Nanobody recognition of a thioredoxin-like fold protein

The target was a thioredoxin-like fold domain-containing protein from Alphaproteobacteria. Its site combined a helical surface, bearing lysines and nonpolar side chains, with a neighbouring strand.

Target sequence: MGNFLKSASLSIILLFSVATSQAAELLMFEHVGCVVCKKFKAEMLPKYLTSKYAKEMPIRSIVAGDDAAYEGITLKSYPFYYSPTFILVEDNKELVRIRGFGGEELFWQQIANIYANHKHKFKS

Starting nanobody sequence: EVQLVESGGGLVQAGGSLRLSCAASGSISSIELMGWYRQAPGKQRVVVASIFSDGTADYSNSVKGRFTISRDNAKNTVYLQMNSLKPEDTAVYYCWLFVRGRPLYWGQGTQVTVSS

Co-folded model of the target and the binder:
């Protein structure tokens, strides 16, 4: 059963990077001093935190210049052209983005839509 | 890592007052936003109040005028002064904090029970 010749094959290490599965995240990209971003955090963020969406799409913000905060995440384009920009990421890849914050009613519609369209990809 | 330690909950009669505290410890930079939510038995979580590092505060309509949120930035501590308590305020109160670049953090909660 054991083949000692396999030991040499094991030195062939391989190169297989371990694909770490990453749960979905809602990334909020923002600039310092963004008035709309402060309005979102004051009026919307606490409500998002208490919603069913926050468990499956946990939110965090990333300010321009903090590249380490999203290192390893593949985005479709530069995320700071609009502030805020919300990007749903799963397995370190962008799925969809929302540009701007147009108020609570619109934001809930946008979140419900992206949830309905992508929930089959969410882990747990 | 960050830990949140909540205190100040308990049993109080309607019309009474309680002061909740939540201290953040561990390796954290400045905390942009701190807040409270609550969850009554069998109910959904609801927003209570939040406060920015500059002192700008927001409240849910159900607590405006009765509750006051404040913070001590040097101690990374947020407070909730709860006055004119009603039986409807009975819930587990959770603090949370928001630091840019990091996931949201929240505590394990403190029970507030308001008897009639």
């Amino acid at each position: 059963m054991g083949n000692f010749l396999k030991s040499a094959s094991l030195s062939i290490i391989l190169l297989f990077s371990v694909a770490t599965s990453q749960a979905a995240e809602l990334l909020m990209f923002e600039h310092v001093g963004c008035v709309v971003c402060k309005k979102f955090k004051a009026e919307m963020l606490p409500k998002y935190l208490t919603s069913k969406y926050a468990k499956e799409m946990p939110i965090r913000s990333i300010v321009a210049g903090d590249d380490a905060a999203y290192e390893g995440i593949t985005l479709k384009s530069y995320p700071f052209y609009y502030s805020p920009t919300f990007i749903l990421v799963e397995d370190n890849k962008e799925l969809v983005r929302i540009r701007g914050f147009g108020g609570e009613e619109l934001f809930w519609q946008q979140i419900a839509n992206i949830y309905a369209n992508h929930k089959h990809k969410f882990k747990s | 890592e960050v830990q949140l330690v909540e205190s100040g909950g308990g049993l109080v009669q309607a019309g009474g007052s309680l002061r909740l505290s939540c201290a953040a410890s561990g390796s954290i930079s400045s905390i942009e936003l701190m807040g409270w939510y609550r969850q009554a038995p069998g109910k959904q979580r609801v927003v209570v109040a939040s406060i920015f590092s500059d002192g700008t505060a927001d409240y849910s309509n159900s607590v405006k005028g009765r509750f006051t949120i404040s913070r001590d930035n040097a101690k990374n501590t947020v407070y909730l002064q709860m006055n004119s308590l009603k039986p409807e305020d009975t819930a587990v109160y959770y603090c949370w904090l928001f630091v840019r670049g990091r996931p949201l953090y929240w505590g394990q909660g403190t029970q507030v029970t308001v008897s009639s």

Nothing was measured in a laboratory: the structures and the effect of each mutation were all computed. Numbering is sequential along each chain and follows no antibody scheme.

Initially, the binder's CDR1 and CDR2 loops met target K38, K41 and A42, its framework lay against the stretch from P46 to T50, and CDR3 reached from this helical surface to the strand at S61.

1. What G101N produced in CDR3 was much weaker predicted binding. The glycine had formed a backbone hydrogen bond with the backbone of target S61. The variant could not be placed reliably, leaving the cause unclear, and the starting design was retained.

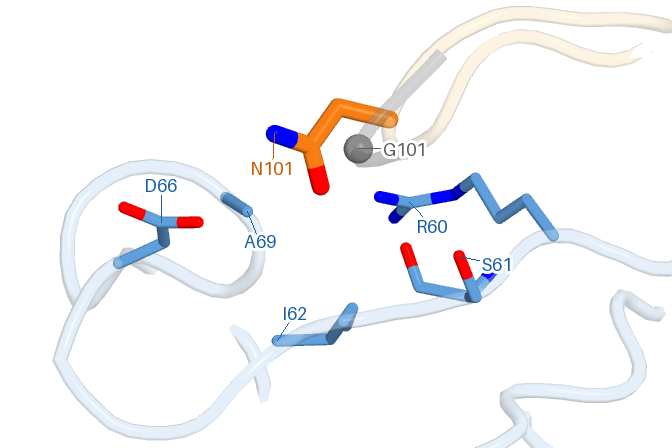
Binder G101N near target R60, S61, D66 and A69, with the old residue gray, the new orange and the target blue. Throughout, dashed lines are the polar contacts of just the one model drawn; only those that persist from model to model count as bonds in the text.

2. Engineered into the running best, P103G tightened predicted binding and was kept. The CDR3 proline had grazed target R60, whereas glycine grazed I59 too, and binder F98 exchanged contact with target K41 for I59. Removing proline's backbone constraint may have let the loop settle along the strand.

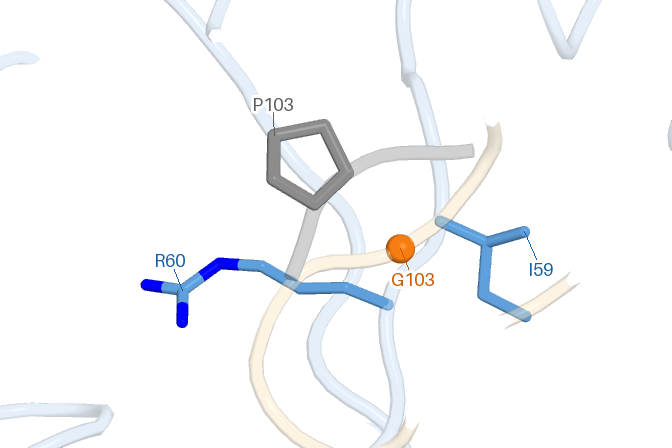
Binder P103G beside target I59 and R60, with the old binder overlaid on the new pose.

3. With F52N+W96Q in place, the binder was predicted to bind far more loosely, and the pair was dropped. Binder F52 had covered target K38, K41 and A42, and W96 had covered P46 and L49. No dependable complex emerged, plausibly because small amides could not replace those aromatic surfaces.

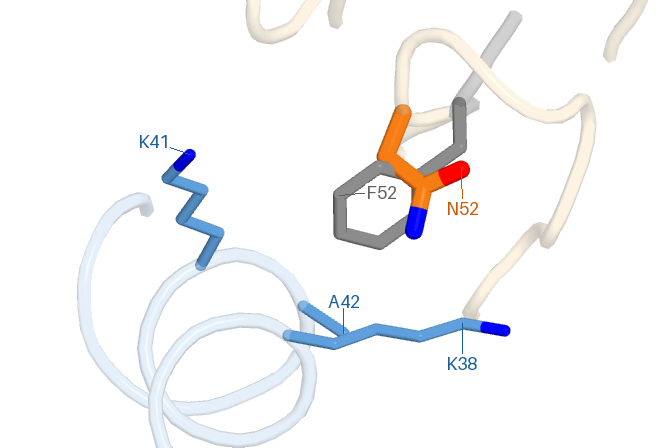
Binder F52N with target K38, K41 and A42.

4. D58Y+G101N produced tighter predicted binding and was carried forward. In CDR2, tyrosine rested against target A42, which aspartate had scarcely reached. Binder N101 preserved the backbone hydrogen bonds to target R60 and S61, added one to D66 and touched A69. Its earlier failure suggested a dependence on G103 or Y58, although neither new mutation could be credited alone.

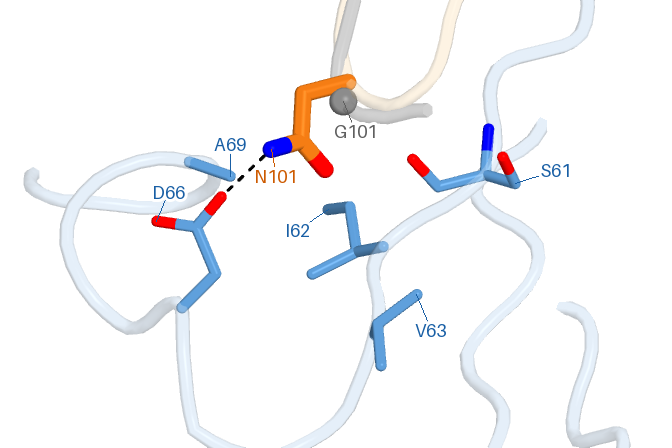
Binder G101N among target S61, V63, D66 and A69.

5. Introduced into the running best, S50I+W96L loosened predicted binding and was discarded. Binder position 50 traded a glancing contact with target P46 for packing against A42, while L96 kept target L49 but lost P46. Reduced coverage by the smaller leucine may have outweighed the gains.

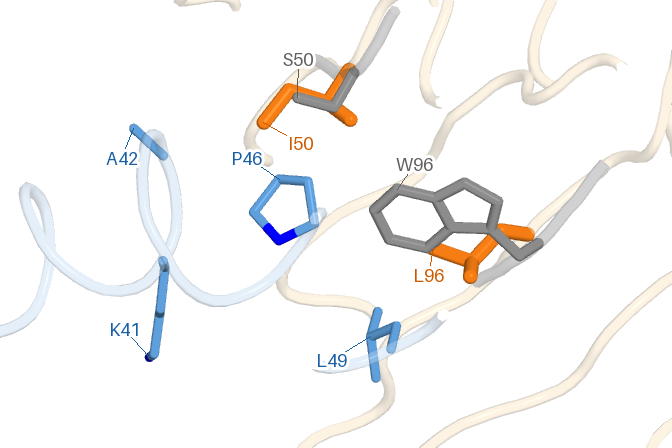
Binder S50I+W96L with target A42, P46 and L49.

6. Once it carried F98L+N101I, the binder was expected to bind far more loosely, so neither mutation was kept. Binder F98 had bridged target L45 and strand residues I59 to S61, and N101 had hydrogen-bonded to D66. Losing the ring or the amide could explain the result, but the new arrangement was uncertain.

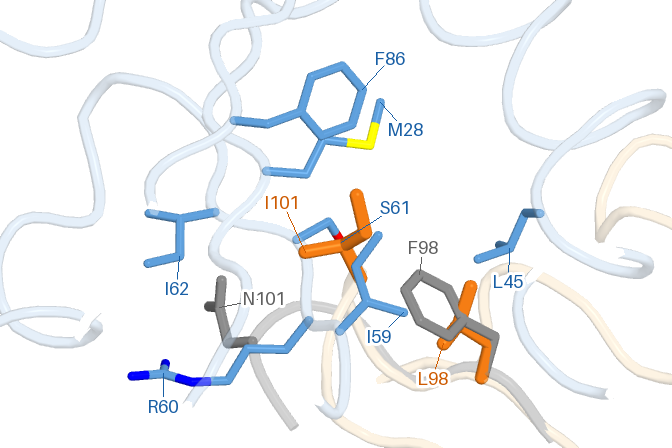
Binder F98L+N101I, overlaid on the earlier pose, near target L45, I59, R60 and S61.

7. What N101R+G103R produced was much weaker predicted binding, and it was rejected. No reliable placement was found. Both binder positions had lain near target R60, so added bulk and positive charge may have been unwelcome.

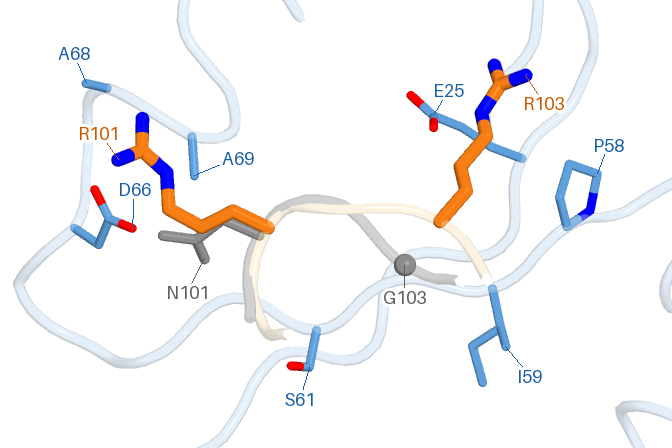
Binder N101R+G103R with target E25, I59, S61 and D66.

8. Built into the running best, F52Y greatly loosened predicted binding and was not retained. Phenylalanine had lain across target K38, K41 and A42, whereas tyrosine kept only K38. The added hydroxyl apparently suited this helical patch poorly.

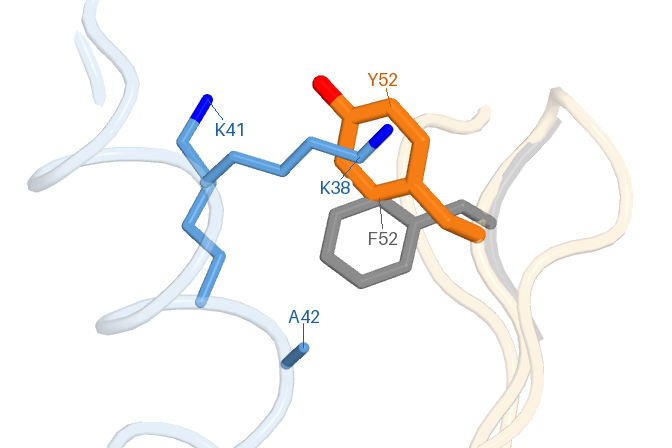
Binder F52Y beside target K38, K41 and A42.

9. With N101Q+L104H, the binder was modelled as binding far more loosely, and the running best stood. Glutamine preserved asparagine's hydrogen bonds, and histidine still met target L49. Binder W96 lost target P46 while framework Y37 shifted from L49 to P46, but these modest changes did not explain so large a loss.

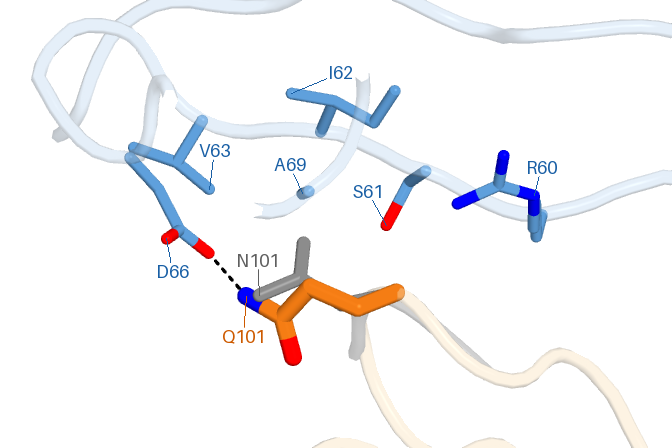
Binder N101Q with target R60, S61, D66 and A69.

10. N101E+G103T yielded much weaker predicted binding and was set aside. The complex was too uncertain to interpret. Glutamate might have been repelled by target D66, asparagine's former partner, or threonine might have restricted the CDR3 backbone.

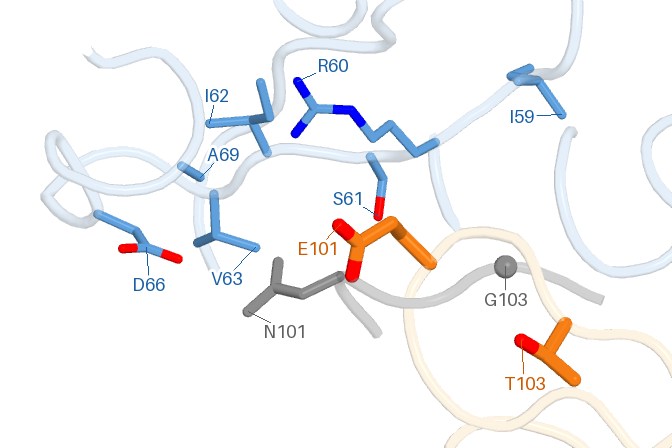
Binder N101E+G103T near target I59, R60, S61 and D66.

11. Engineered into the running best, E32N+R100V sharply loosened predicted binding and was dropped. In CDR1, the salt bridge from E32 to target K41 became a neutral hydrogen bond. In CDR3, valine only brushed target V63, against which arginine had rested. Binder Y37 also lost target L49 and T50, so several losses probably contributed.

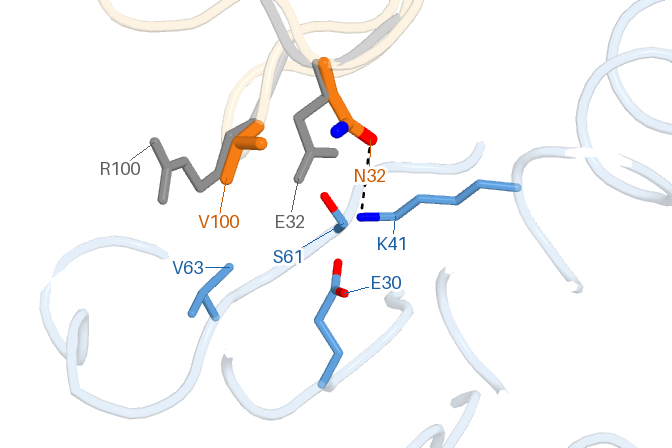
Binder E32N+R100V with target E30, K41, S61 and V63.

12. Once L33S was made, the binder was predicted to bind far more loosely, and leucine stayed. This CDR1 residue had only skimmed target K41 and L45, yet serine left no trustworthy complex. Nonpolar bulk here may have supported the surrounding binding surface.

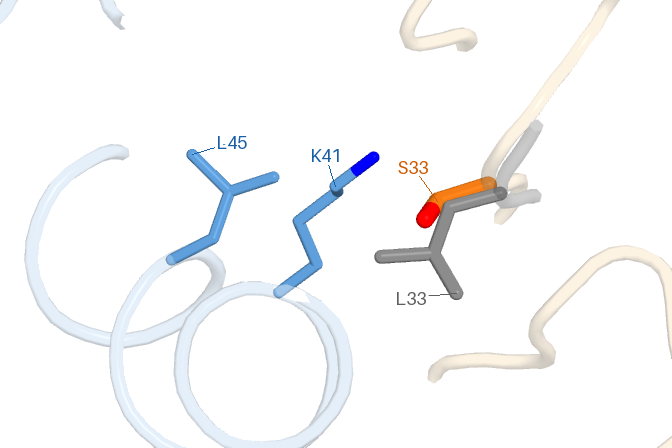
Binder L33S beside target K41 and L45.

13. What L33I+L104A produced was much tighter predicted binding, making it the running best. Isoleucine pressed against target K41, which leucine had merely skimmed, and alanine still reached L49. Binder T56 gained packing and a hydrogen bond with target K38, while Y37 moved from L49 to P46 and W96 lost P46. The pair may have reseated the binder on the helical surface.

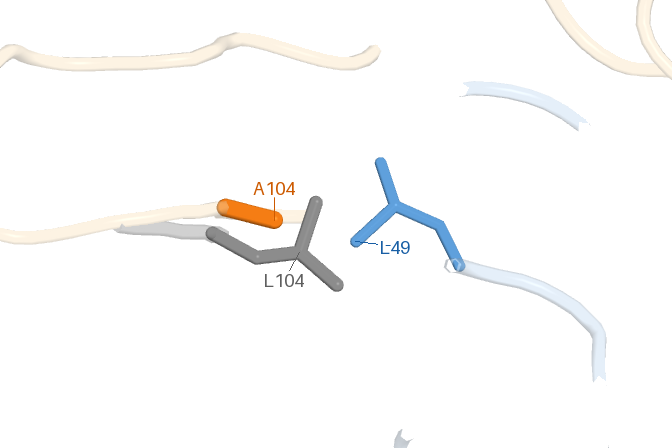
Binder L104A beside target L49.

14. Added to the running best, R100K+R102M left predicted binding about the same and was not adopted. Lysine lay against target V63 as arginine had, and methionine, like its predecessor, hardly met target R60. Neither guanidinium group therefore seemed essential.

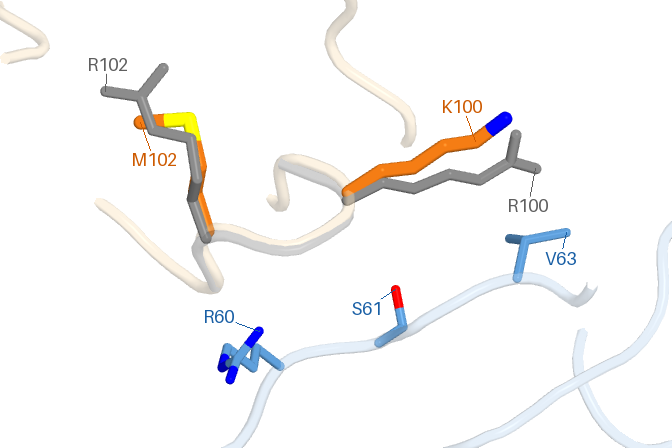
Binder R100K+R102M with target R60, S61 and V63.

15. With I33V+F98L installed, the binder was expected to bind far more loosely, and the pair was rejected. Valine largely withdrew from target K41. Leucine met target K41 and L45 but gave up R60 and S61, suggesting that it was too small to span helix and strand.

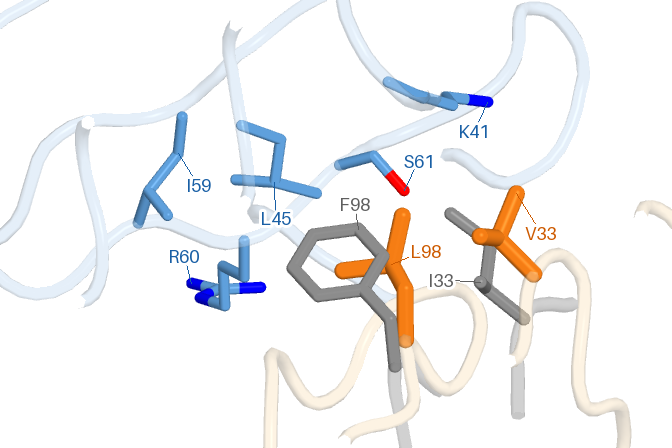
Binder I33V+F98L with target K41, L45, R60 and S61.

16. I33D+T56Q gave much weaker predicted binding and was discarded. Binder I33 had leaned on target K41, and T56 had hydrogen-bonded to K38, but the variant had no well-defined placement. Aspartate's charge may have been a poor substitute for nonpolar packing, even beside a lysine, though glutamine could also have been responsible.

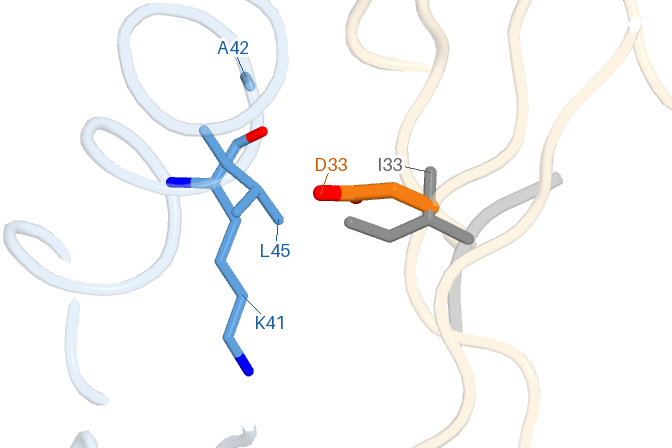
Binder I33D near target K41, A42 and L45.

17. Introduced into the running best, F98L+N101S greatly loosened predicted binding and was not kept. Leucine held target L45 but lost R60 and S61, while serine kept the backbone hydrogen bonds but lost target A69. Backbone pairing alone was apparently insufficient along the strand.

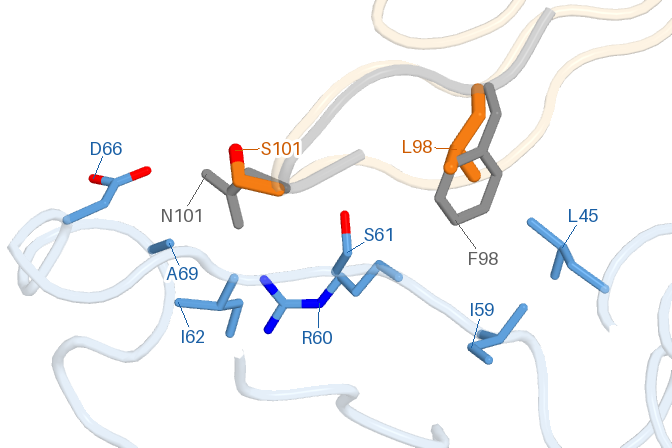
Binder F98L+N101S with target L45, R60, S61 and A69.

18. Once it carried F52Y+Y58G, the binder was predicted to bind far more loosely, and the running best remained. This time Y52 preserved the packing and added hydrogen bonds to the backbone of target K38 and A42, but G58 lost contact with A42. That loss, or a cost of burying the hydroxyl, may have outweighed the new bonds.

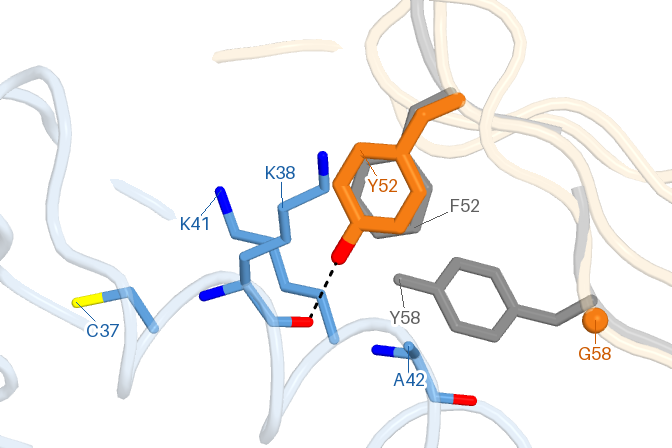
Binder F52Y+Y58G with target K38, K41 and A42.

The best design overall came from trial 13. It carried L33I+D58Y+G101N+P103G+L104A and was predicted to bind far more tightly than the start, with a confidently modelled interface.

Final sequence: EVQLVESGGGLVQAGGSLRLSCAASGSISSIEIMGWYRQAPGKQRVVVASIFSDGTAYYSNSVKGRFTISRDNAKNTVYLQMNSLKPEDTAVYYCWLFVRNRGAYWGQGTQVTVSS

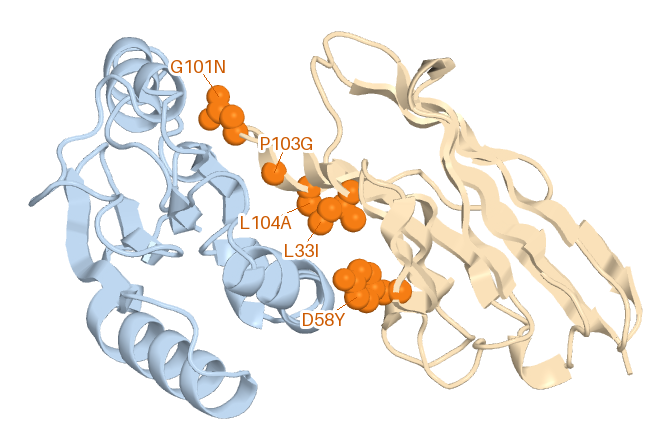
The final complex, with the target pale blue, the binder pale orange and side chains differing from the start as orange spheres.

On the helical surface, the predictions favored nonpolar packing bordered by polar partners for the lysines. Binder I33, F52 and Y58 covered the patch formed by target K38, K41 and A42, while acidic E32 paired with K41, and D54 and T56 engaged K38. Aromatic Y37 and W96, with small A104, covered the region of target P46, L49 and T50.

Along the strand, they favored a binder phenylalanine at 98 spanning target L45 and S61, a long side chain at 100 against V63, and a backbone-paired asparagine at 101 accompanied by glycine at 103. They disfavored polar residues at binder position 33 and tyrosine at 52. Variants that shrank the interface aromatics or replaced N101 also fared poorly, although that evidence came from paired mutations.